Designing a nanobody against GX298_08445

Our target is GX298_08445, a UPF0235 protein from Planctomycetota, or possibly one domain of it. The site is a set of strands with adjoining loops and a helix, mixing hydrophobic and charged side chains.

Here is the target: MSKRADKTADTSEVSPVPFARFTVKVVPGSSRTQCCGVHDGMMRIRLAAPPEKGKANKALIAYLAGLLSVKKNAVRILSGQAAPIKQIVVEGLDDATVTACLDRATS

And here is the starting nanobody: QVQLQESGGGLVQAGGSLRLSCAASGSISSTDIMGWYRQAPGKQRELVAAISSDGSALYANSVKGRFTISRDNAANTVYLQMNSLKPEDTAVYYCNVDRFLDYASNVQYWGQGTQVTVSS

In silico complex, binder last:
């Protein structure tokens, strides 16, 4: 009589909730938002948004959330709120997944 | 290369407060992110709060408005002020340094953890 496979569930004593961190450089002014490739260790993102503070950051968060298929509240700007160079944190994805998605989106 | 020592954990009644501290030995770069994670028994370790060297912070939704992270760059020390504590905040709290190397390439350093227990 074969035995039923018992629980192999690792109830996850050790696994952290993944998050990814990466640096972007926002380049102003275009008709559409797009990833433009890595330069100097940063993904360049051309951002189609009004120059007003807050609106550009909202647009960036929305763009990245859509691209990475996560909710907007999973994407945060950790530093550089008022600067073109920004550190981004994404909850729920690891670095490799984010890198793959951003590389595929580069045009 | 970076060693982290947490302190300030303990037992507290629901509604109470605790302040966690974590001192880092070794060099901390201006691009390093310091933070706090927590892990309850049988659950995954989760981010509680993180703070950059310029003081910009982010928080897990479950702790917003109750917890405050702060950082003393001269002392390489990160703090977590925990107010209005609830039994579900019971966990081991881990200090973390996330060192930026390059586009999506980071090294993480972890403390040994400090127990926080919130009794009802």
């Amino acid at each position: 009589m074969s035995k039923r496979a018992d629980k192999t569930a690792d109830t996850s004593e050790v696994s952290p909730v993944p998050f990814a961190r990466f640096t972007v450089k926002v380049v102003p002014g275009s008709s559409r938002t797009q990833c433009c490739g890595v330069h100097d260790g940063m993904m360049r993102i051309r951002l189609a948004a009004p120059p007003e503070k807050g609106k550009a950051n909202k647009a960036l968060i929305a763009y990245l959330a859509g691209l990475l298929s996560v909710k907007k509240n999973a994407v945060r700007i950790l530093s550089g709120q008022a600067a073109p160079i920004k550190q981004i944190v994404v909850e729920g994805l690891d670095d490799a997944t984010v890198t793959a998605c951003l590389d595929r989106a580069t045009s | 290369q970076v060693q982290l020592q947490e302190s300030g954990g303990g037992l507290v009644q629901a509604g109470g407060s605790l302040r966690l501290s974590c001192a880092a030995s070794g060099s901390i770069s201006s691009t390093d992110i310091m933070g706090w994670y927590r892990q309850a028994p049988g659950k995954q370790r989760e981010l509680v709060a993180a703070i950059s060297s310029d003081g910009s912070a982010l928080y897990a939704n479950s702790v917003k408005g109750r917890f405050t992270i702060s950082r003393d760059n001269a002392a390489n020390t990160v703090y977590l002020q925990m107010n209005s504590l609830k039994p579900e905040d019971t966990a081991v709290y881990y200090c973390n340094v996330d060192r930026f190397l390059d586009y999506a390439s980071n090294v993480q350093y972890w403390g040994q953890g400090t127990q926080v227990t919130v009794s009802s």

All the structures and binding effects we discuss are computed, with none measured. Numbering runs sequentially along each chain, without an antibody scheme. Every substitution is in the binder, and each design is built on and compared with the best so far, the incumbent.

1. For D102G, the prediction is essentially no change in affinity. Aspartate and glycine at this CDR3 position both just graze target Gly41, so the side chain seems to contribute little. A few contacts disappear elsewhere without evident cost, and we keep the starting design.

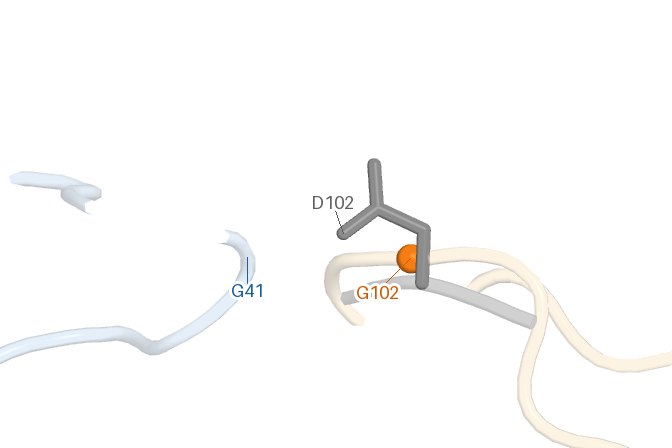
D102G beside target Gly41, with the old side chain gray, the new one orange and target residues blue. Throughout, dashed lines are the polar contacts of just the one model drawn; only those that persist from model to model count as bonds in the text.

2. The Y103F+N106R+Q108F variant shows improved predicted binding and becomes the incumbent. All three lie in CDR3. Phe103 keeps tyrosine's place in a largely hydrophobic patch including target Phe22, Val38, Met43 and Leu102. Arg106 turns a marginal contact into a salt bridge with target Asp95 and a hydrogen bond to the target's Phe19 backbone, while Phe108 settles against target Val17. The pose also shifts, and we cannot apportion the credit.

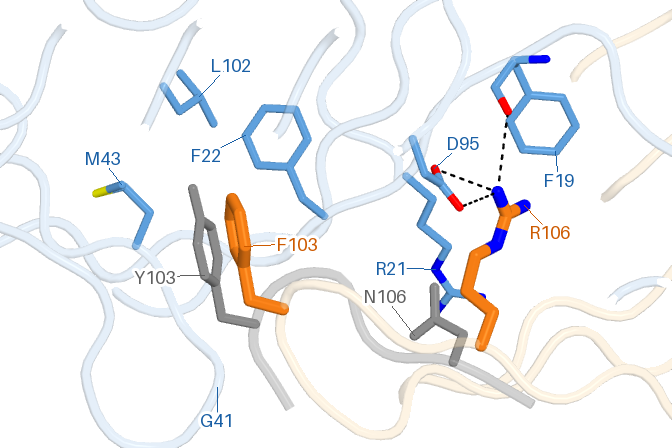
Y103F+N106R with target Phe19, Arg21, Phe22, Met43, Asp95 and Leu102.

3. With T31P+D32I+L58Y, the binder is predicted to fall far below the incumbent. No reliable pose emerges. In CDR1, Thr31 had a backbone hydrogen bond to target Arg21, which Asp32 only brushed; in CDR2, Leu58 lay against target Phe19, Arg76 and Glu91. Proline might distort CDR1, but any of the three could be responsible.

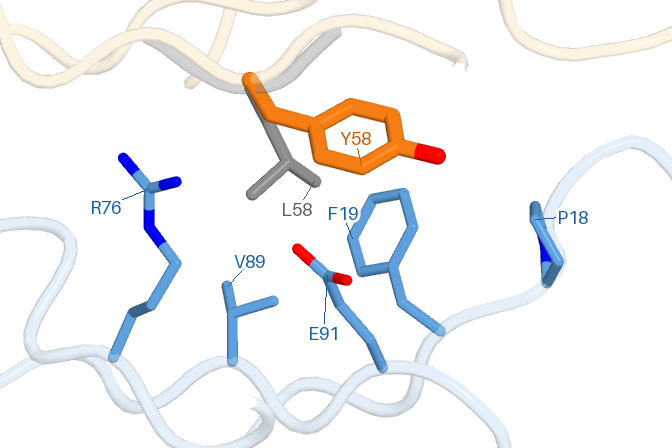
L58Y laid onto the earlier pose, near target Phe19, Arg76 and Glu91.

4. For F100L, we predict a gain of affinity, and we carry it forward. This CDR3 residue keeps its packing against target Arg21 and Phe22 but releases Thr23. Nearby, binder Phe103 trades target Thr99 for Met42. Perhaps the smaller side chain lets the loop seat better, though the contacts alone do not settle that.

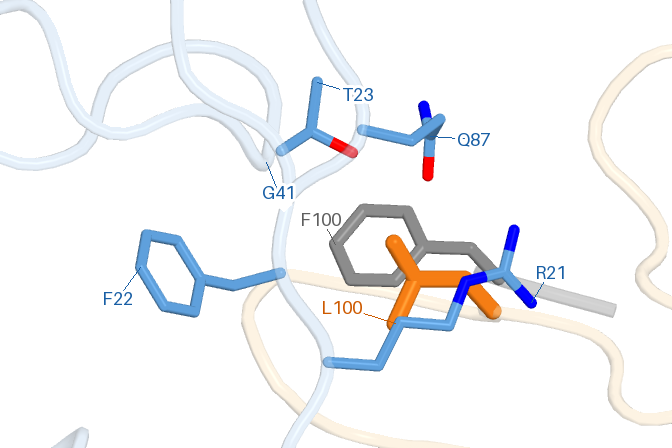
F100L with target Arg21, Phe22 and Thr23.

5. The D98I variant shows greatly reduced predicted binding. Asp98 in CDR3 held target Arg21 through a salt bridge and a backbone hydrogen bond. Isoleucine cannot pair with that positive charge, which plausibly explains why no dependable pose remains.

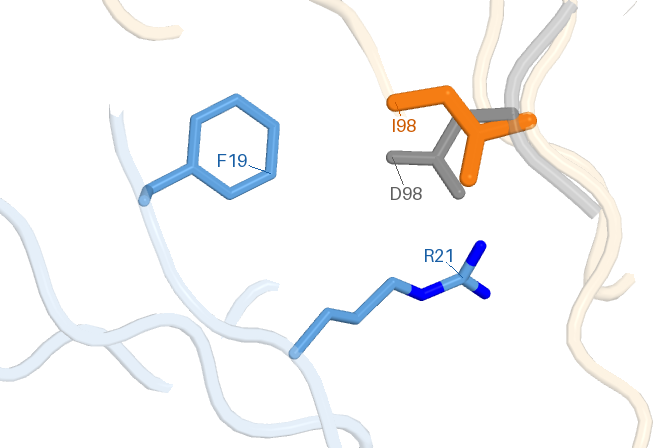
D98I laid onto the earlier pose, near target Phe19 and Arg21.

6. With I33V+F103P, the binder is expected to underperform the incumbent. In CDR1, valine retains isoleucine's contacts with target Arg21 and Leu78. Proline at 103, however, gives up the whole hydrophobic patch and touches only target Gly41. That makes it the likelier cause, although it is not tested alone.

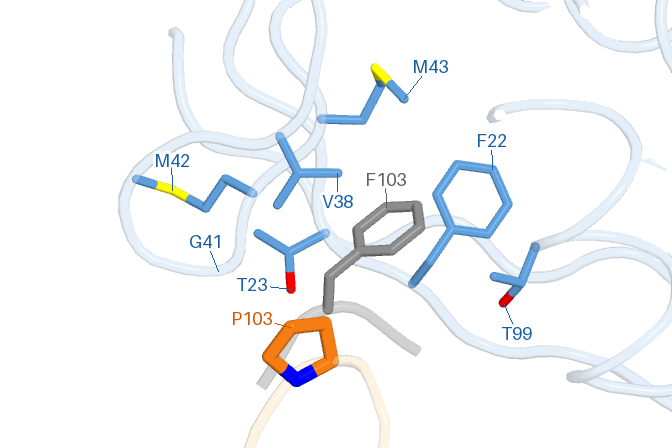
F103P with target Phe22, Val38, Gly41, Met42 and Met43.

7. For F108E, the prediction is a loss of affinity. The CDR3 ring rested on target Val17, whereas glutamate leaves it and scarcely reaches target Arg4. The pose moves, and binder Leu100 loses target Arg21. We can infer that a nonpolar side chain suits the valine better than a charge does.

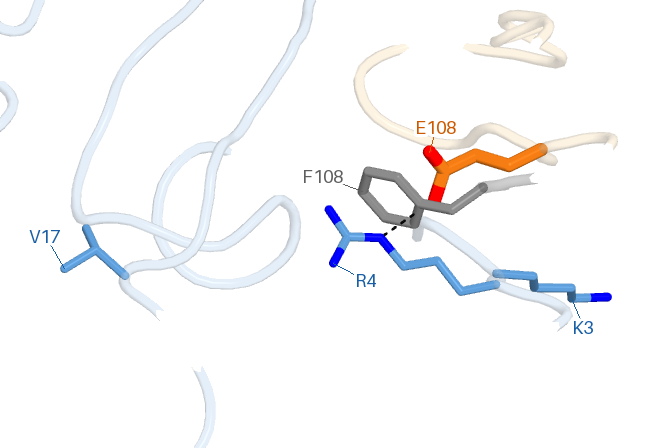
F108E with target Lys3, Arg4 and Val17.

8. The R106H variant shows weaker predicted binding. Histidine still lies against target Phe19 and Arg21, but the salt bridge to target Asp95 becomes a hydrogen bond, and the bond to the Phe19 backbone goes. The pose shifts too. Arginine's reach and positive charge probably both matter here.

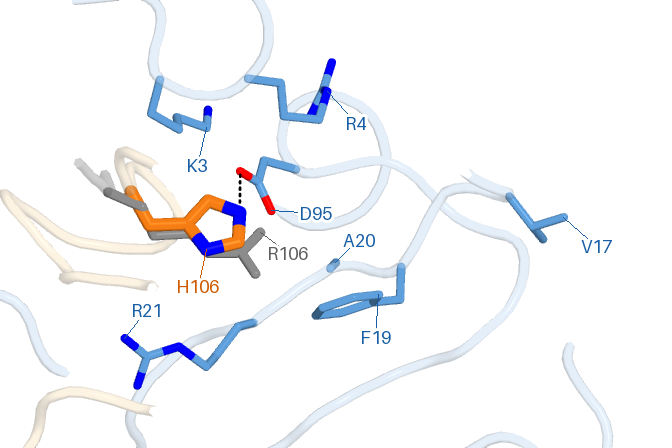
R106H with target Phe19, Arg21 and Asp95.

9. With I33E+R106H, the binder is predicted to do far worse than the incumbent. We get no credible pose. Histidine alone was less damaging, which suggests that glutamate adds to the harm, perhaps by putting a charge where Ile33 lay against target Leu78 and Arg21.

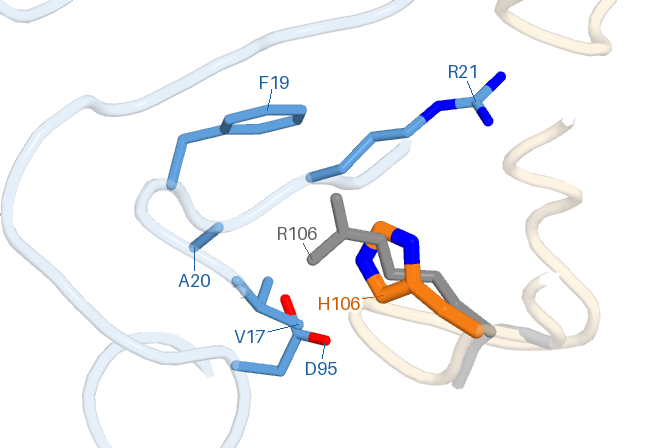
R106H laid onto the earlier pose, near target Phe19, Arg21 and Asp95.

10. For L58Y by itself, we predict a loss of affinity. Tyrosine makes hydrogen bonds to target Arg76 and Glu91 and reaches Leu78, but abandons Phe19. As the pose shifts, its CDR2 neighbours Ser52 and Ala57 lose contacts. The new bonds apparently do not repay the cost of fitting a larger ring.

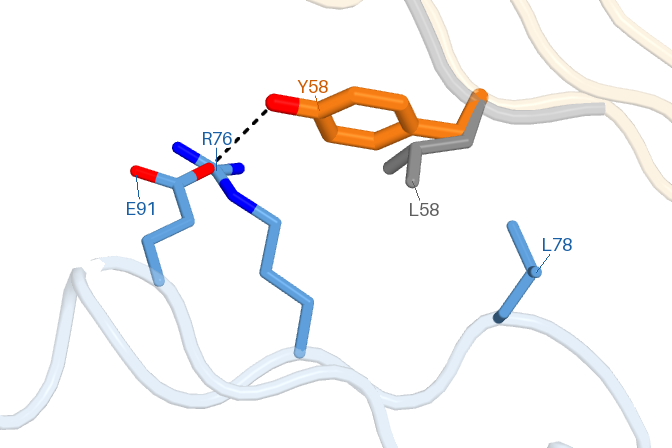
L58Y with target Arg76, Leu78 and Glu91, the old binder laid onto the new pose.

11. The D54E variant shows stronger predicted binding and takes over as the incumbent. This CDR2 residue still sits against target Ser79 and now also hydrogen-bonds to the backbone of target Gly80. The charge is unchanged, so the benefit probably comes from the reach of one extra methylene.

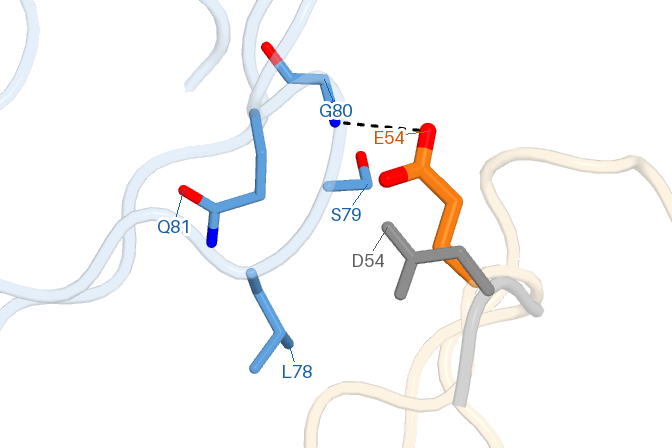
D54E with target Ser79, Gly80 and Gln81.

12. With I33V+F108W, the binder is expected to perform much like the incumbent, which stays. Val33 again preserves the contacts with target Arg21 and Leu78. Tryptophan covers target Pro16 as well as Val17, while framework Leu47 loses target Phe19. The broader ring seems tolerated, with no net benefit for the pair.

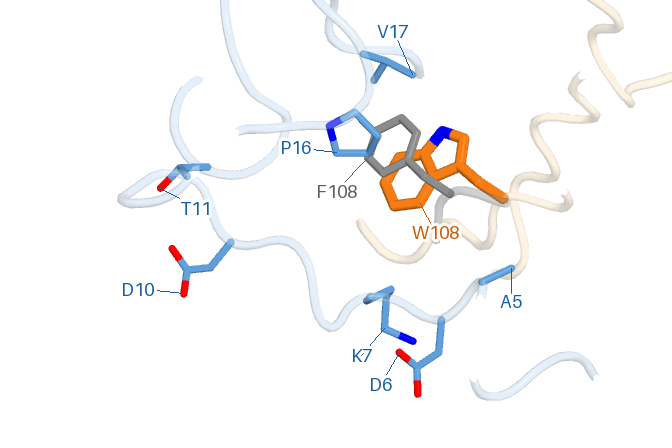
F108W with target Pro16 and Val17.

13. For D98E, the prediction is a large loss of affinity. Yet glutamate keeps both the salt bridge and the backbone hydrogen bond to target Arg21, and even adds packing. The contacts do not explain this result. The longer side chain may strain the geometry; in any case, charge alone appears insufficient.

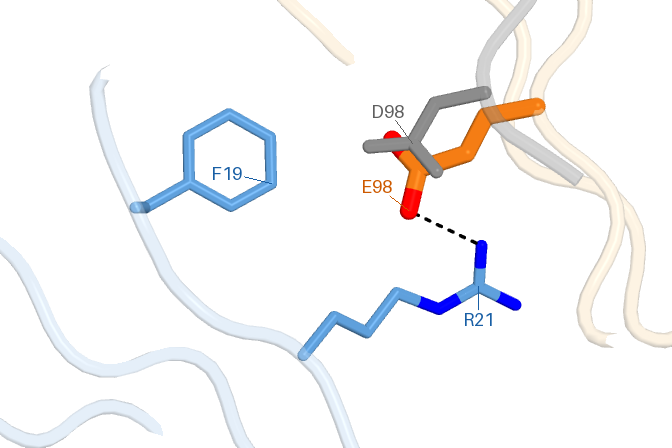
D98E with target Phe19 and Arg21.

14. The L58Y variant, now on the incumbent carrying Glu54, again shows reduced predicted binding. Leucine lay against target Phe19, Arg76 and Leu78, while tyrosine touches only Glu91. Both standalone tests lose the Phe19 contact, suggesting that compact leucine fits this surface better.

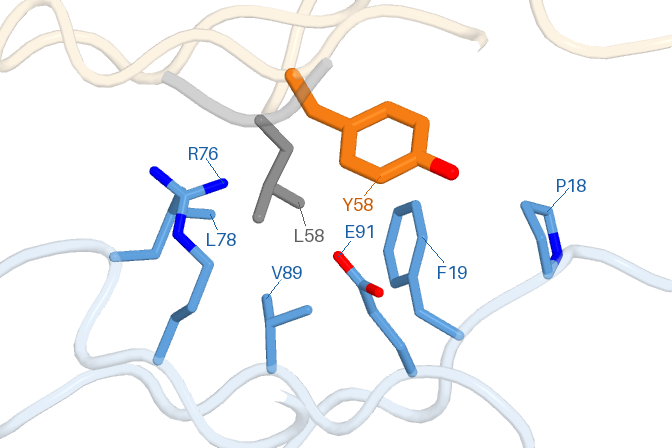
L58Y with target Phe19, Arg76, Leu78 and Glu91.

15. With S56N+V107E, the binder is predicted to outperform the incumbent and replaces it. In CDR2, Asn56 repeats serine's packing and backbone hydrogen bond at target Leu78. In CDR3, Val107 touched target Lys7, whereas glutamate has no lasting partner. These contacts offer no explanation, and neither substitution can claim the gain alone.

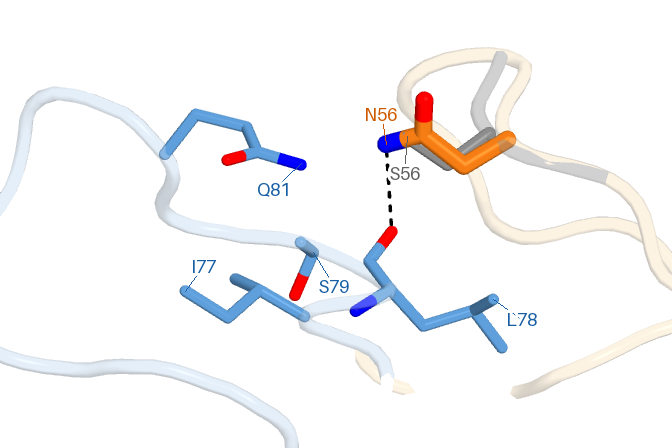
S56N with target Ile77, Leu78 and Ser79.

16. For L58R+L100M+F103Y, we predict a large loss of affinity. Arg58 gains a salt bridge to target Glu91, but loses Leu78 and sits near the like charge of Arg76. Met100 lets go of target Phe22, and Tyr103 exchanges target Phe22 and Met42 for Thr99. Repulsion and poorer hydrophobic packing may both contribute.

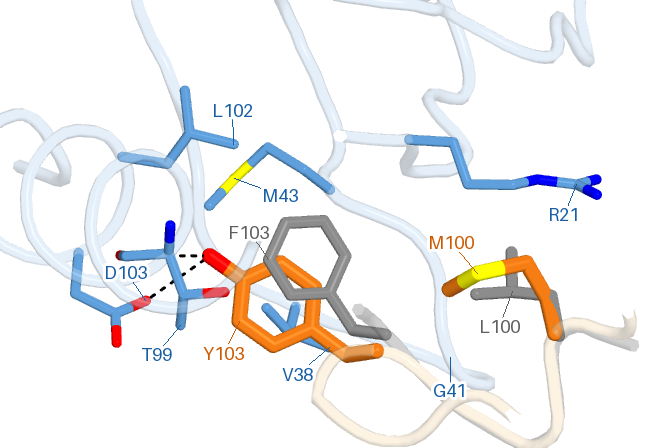
L100M+F103Y with target Arg21, Val38, Met43, Thr99 and Leu102.

17. The T31S+D102G variant shows reduced predicted binding. Ser31 keeps the backbone hydrogen bond to target Arg21 but loses threonine's packing against target Gln87. Position 102 stays marginal, and binder Arg106 loses packing against target Asp95. D102G was neutral in the starting design, so we suspect the missing threonine methyl, though the background has changed.

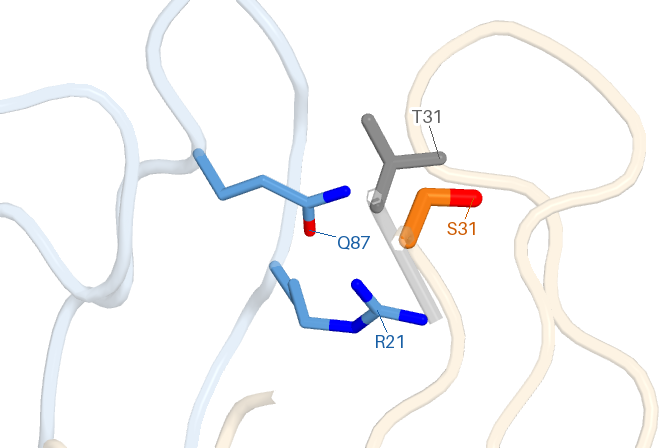
T31S with target Arg21 and Gln87.

18. With L100F+R106N, the binder is expected to fall far short of the incumbent. Both restore starting residues. Phe100 moves from target Arg21 and Phe22 to Thr23 and Gly41. Asn106 only hydrogen-bonds to target Arg21, giving up Asp95 and Phe19, and the pose shifts. This agrees with the earlier single substitutions at both positions.

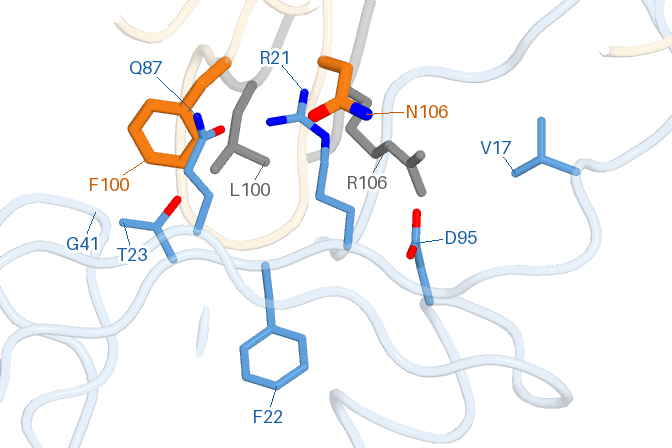
L100F+R106N with target Arg21, Phe22, Thr23, Gly41 and Asp95.

19. For S52A+L100Y+A104K, the prediction is a loss of affinity. Ala52 in CDR2 still touches target Leu78 but has no hydroxyl to bond with its backbone. In CDR3, Tyr100 adds hydrogen bonds to the backbone of target Thr23 and Gly41, and Lys104, replacing a peripheral alanine, forms a salt bridge with target Asp103. The pose shifts, and binder Phe103 loses target Met42. The lost hydroxyl or the added bulk may outweigh the new bonds.

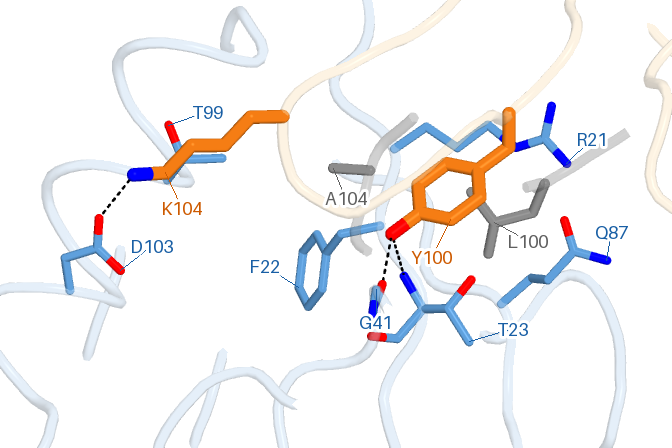
L100Y+A104K with target Arg21, Thr23, Gly41, Thr99 and Asp103.

The best overall is design 15, carrying D54E+S56N+F100L+Y103F+N106R+V107E+Q108F. It has a confidently modelled interface and is predicted to bind far better than the start.

Its sequence is: QVQLQESGGGLVQAGGSLRLSCAASGSISSTDIMGWYRQAPGKQRELVAAISSEGNALYANSVKGRFTISRDNAANTVYLQMNSLKPEDTAVYYCNVDRLLDFASREFYWGQGTQVTVSS

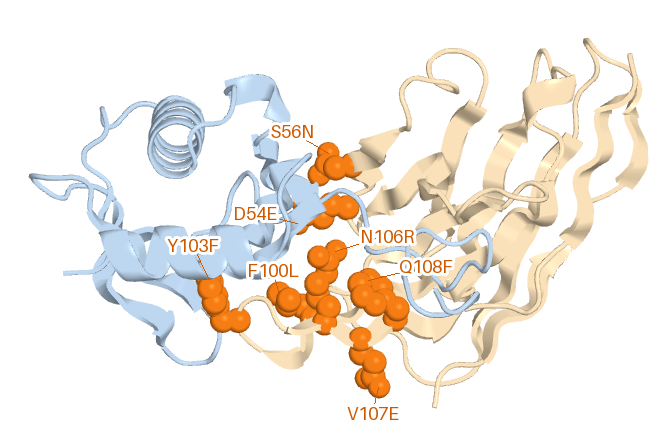
The final complex, with the target pale blue, the binder pale orange and side chains that differ from the start as orange spheres.

So what does this target want? In CDR3, the predictions favor aspartate specifically at 98 to meet target Arg21, and arginine at 106 to reach target Asp95 and the Phe19 backbone. Around them they favor hydrophobic packing: leucine at 100 against target Arg21 and Phe22, phenylalanine at 103 in the patch around target Val38 and Met43, and an aromatic ring at 108 on target Val17.

In CDR2, they favor leucine at 58, glutamate at 54 to reach target Gly80, and small polar residues at 52 and 56 that bond to the target's Leu78 backbone. In CDR1, they lean toward threonine at 31 and a branched hydrophobic residue at 33. Support for 31, 33, 52, 56, 103 and Glu107 comes only from combined substitutions.

The predictions argue against lengthening or neutralizing Asp98, shortening Arg106, placing tyrosine at 58 or phenylalanine at 100, and putting glutamate at 108 or probably 33. Proline at 31 or 103 is also suspect. Here, a new hydrogen bond or salt bridge looks most useful when it leaves the surrounding packing intact.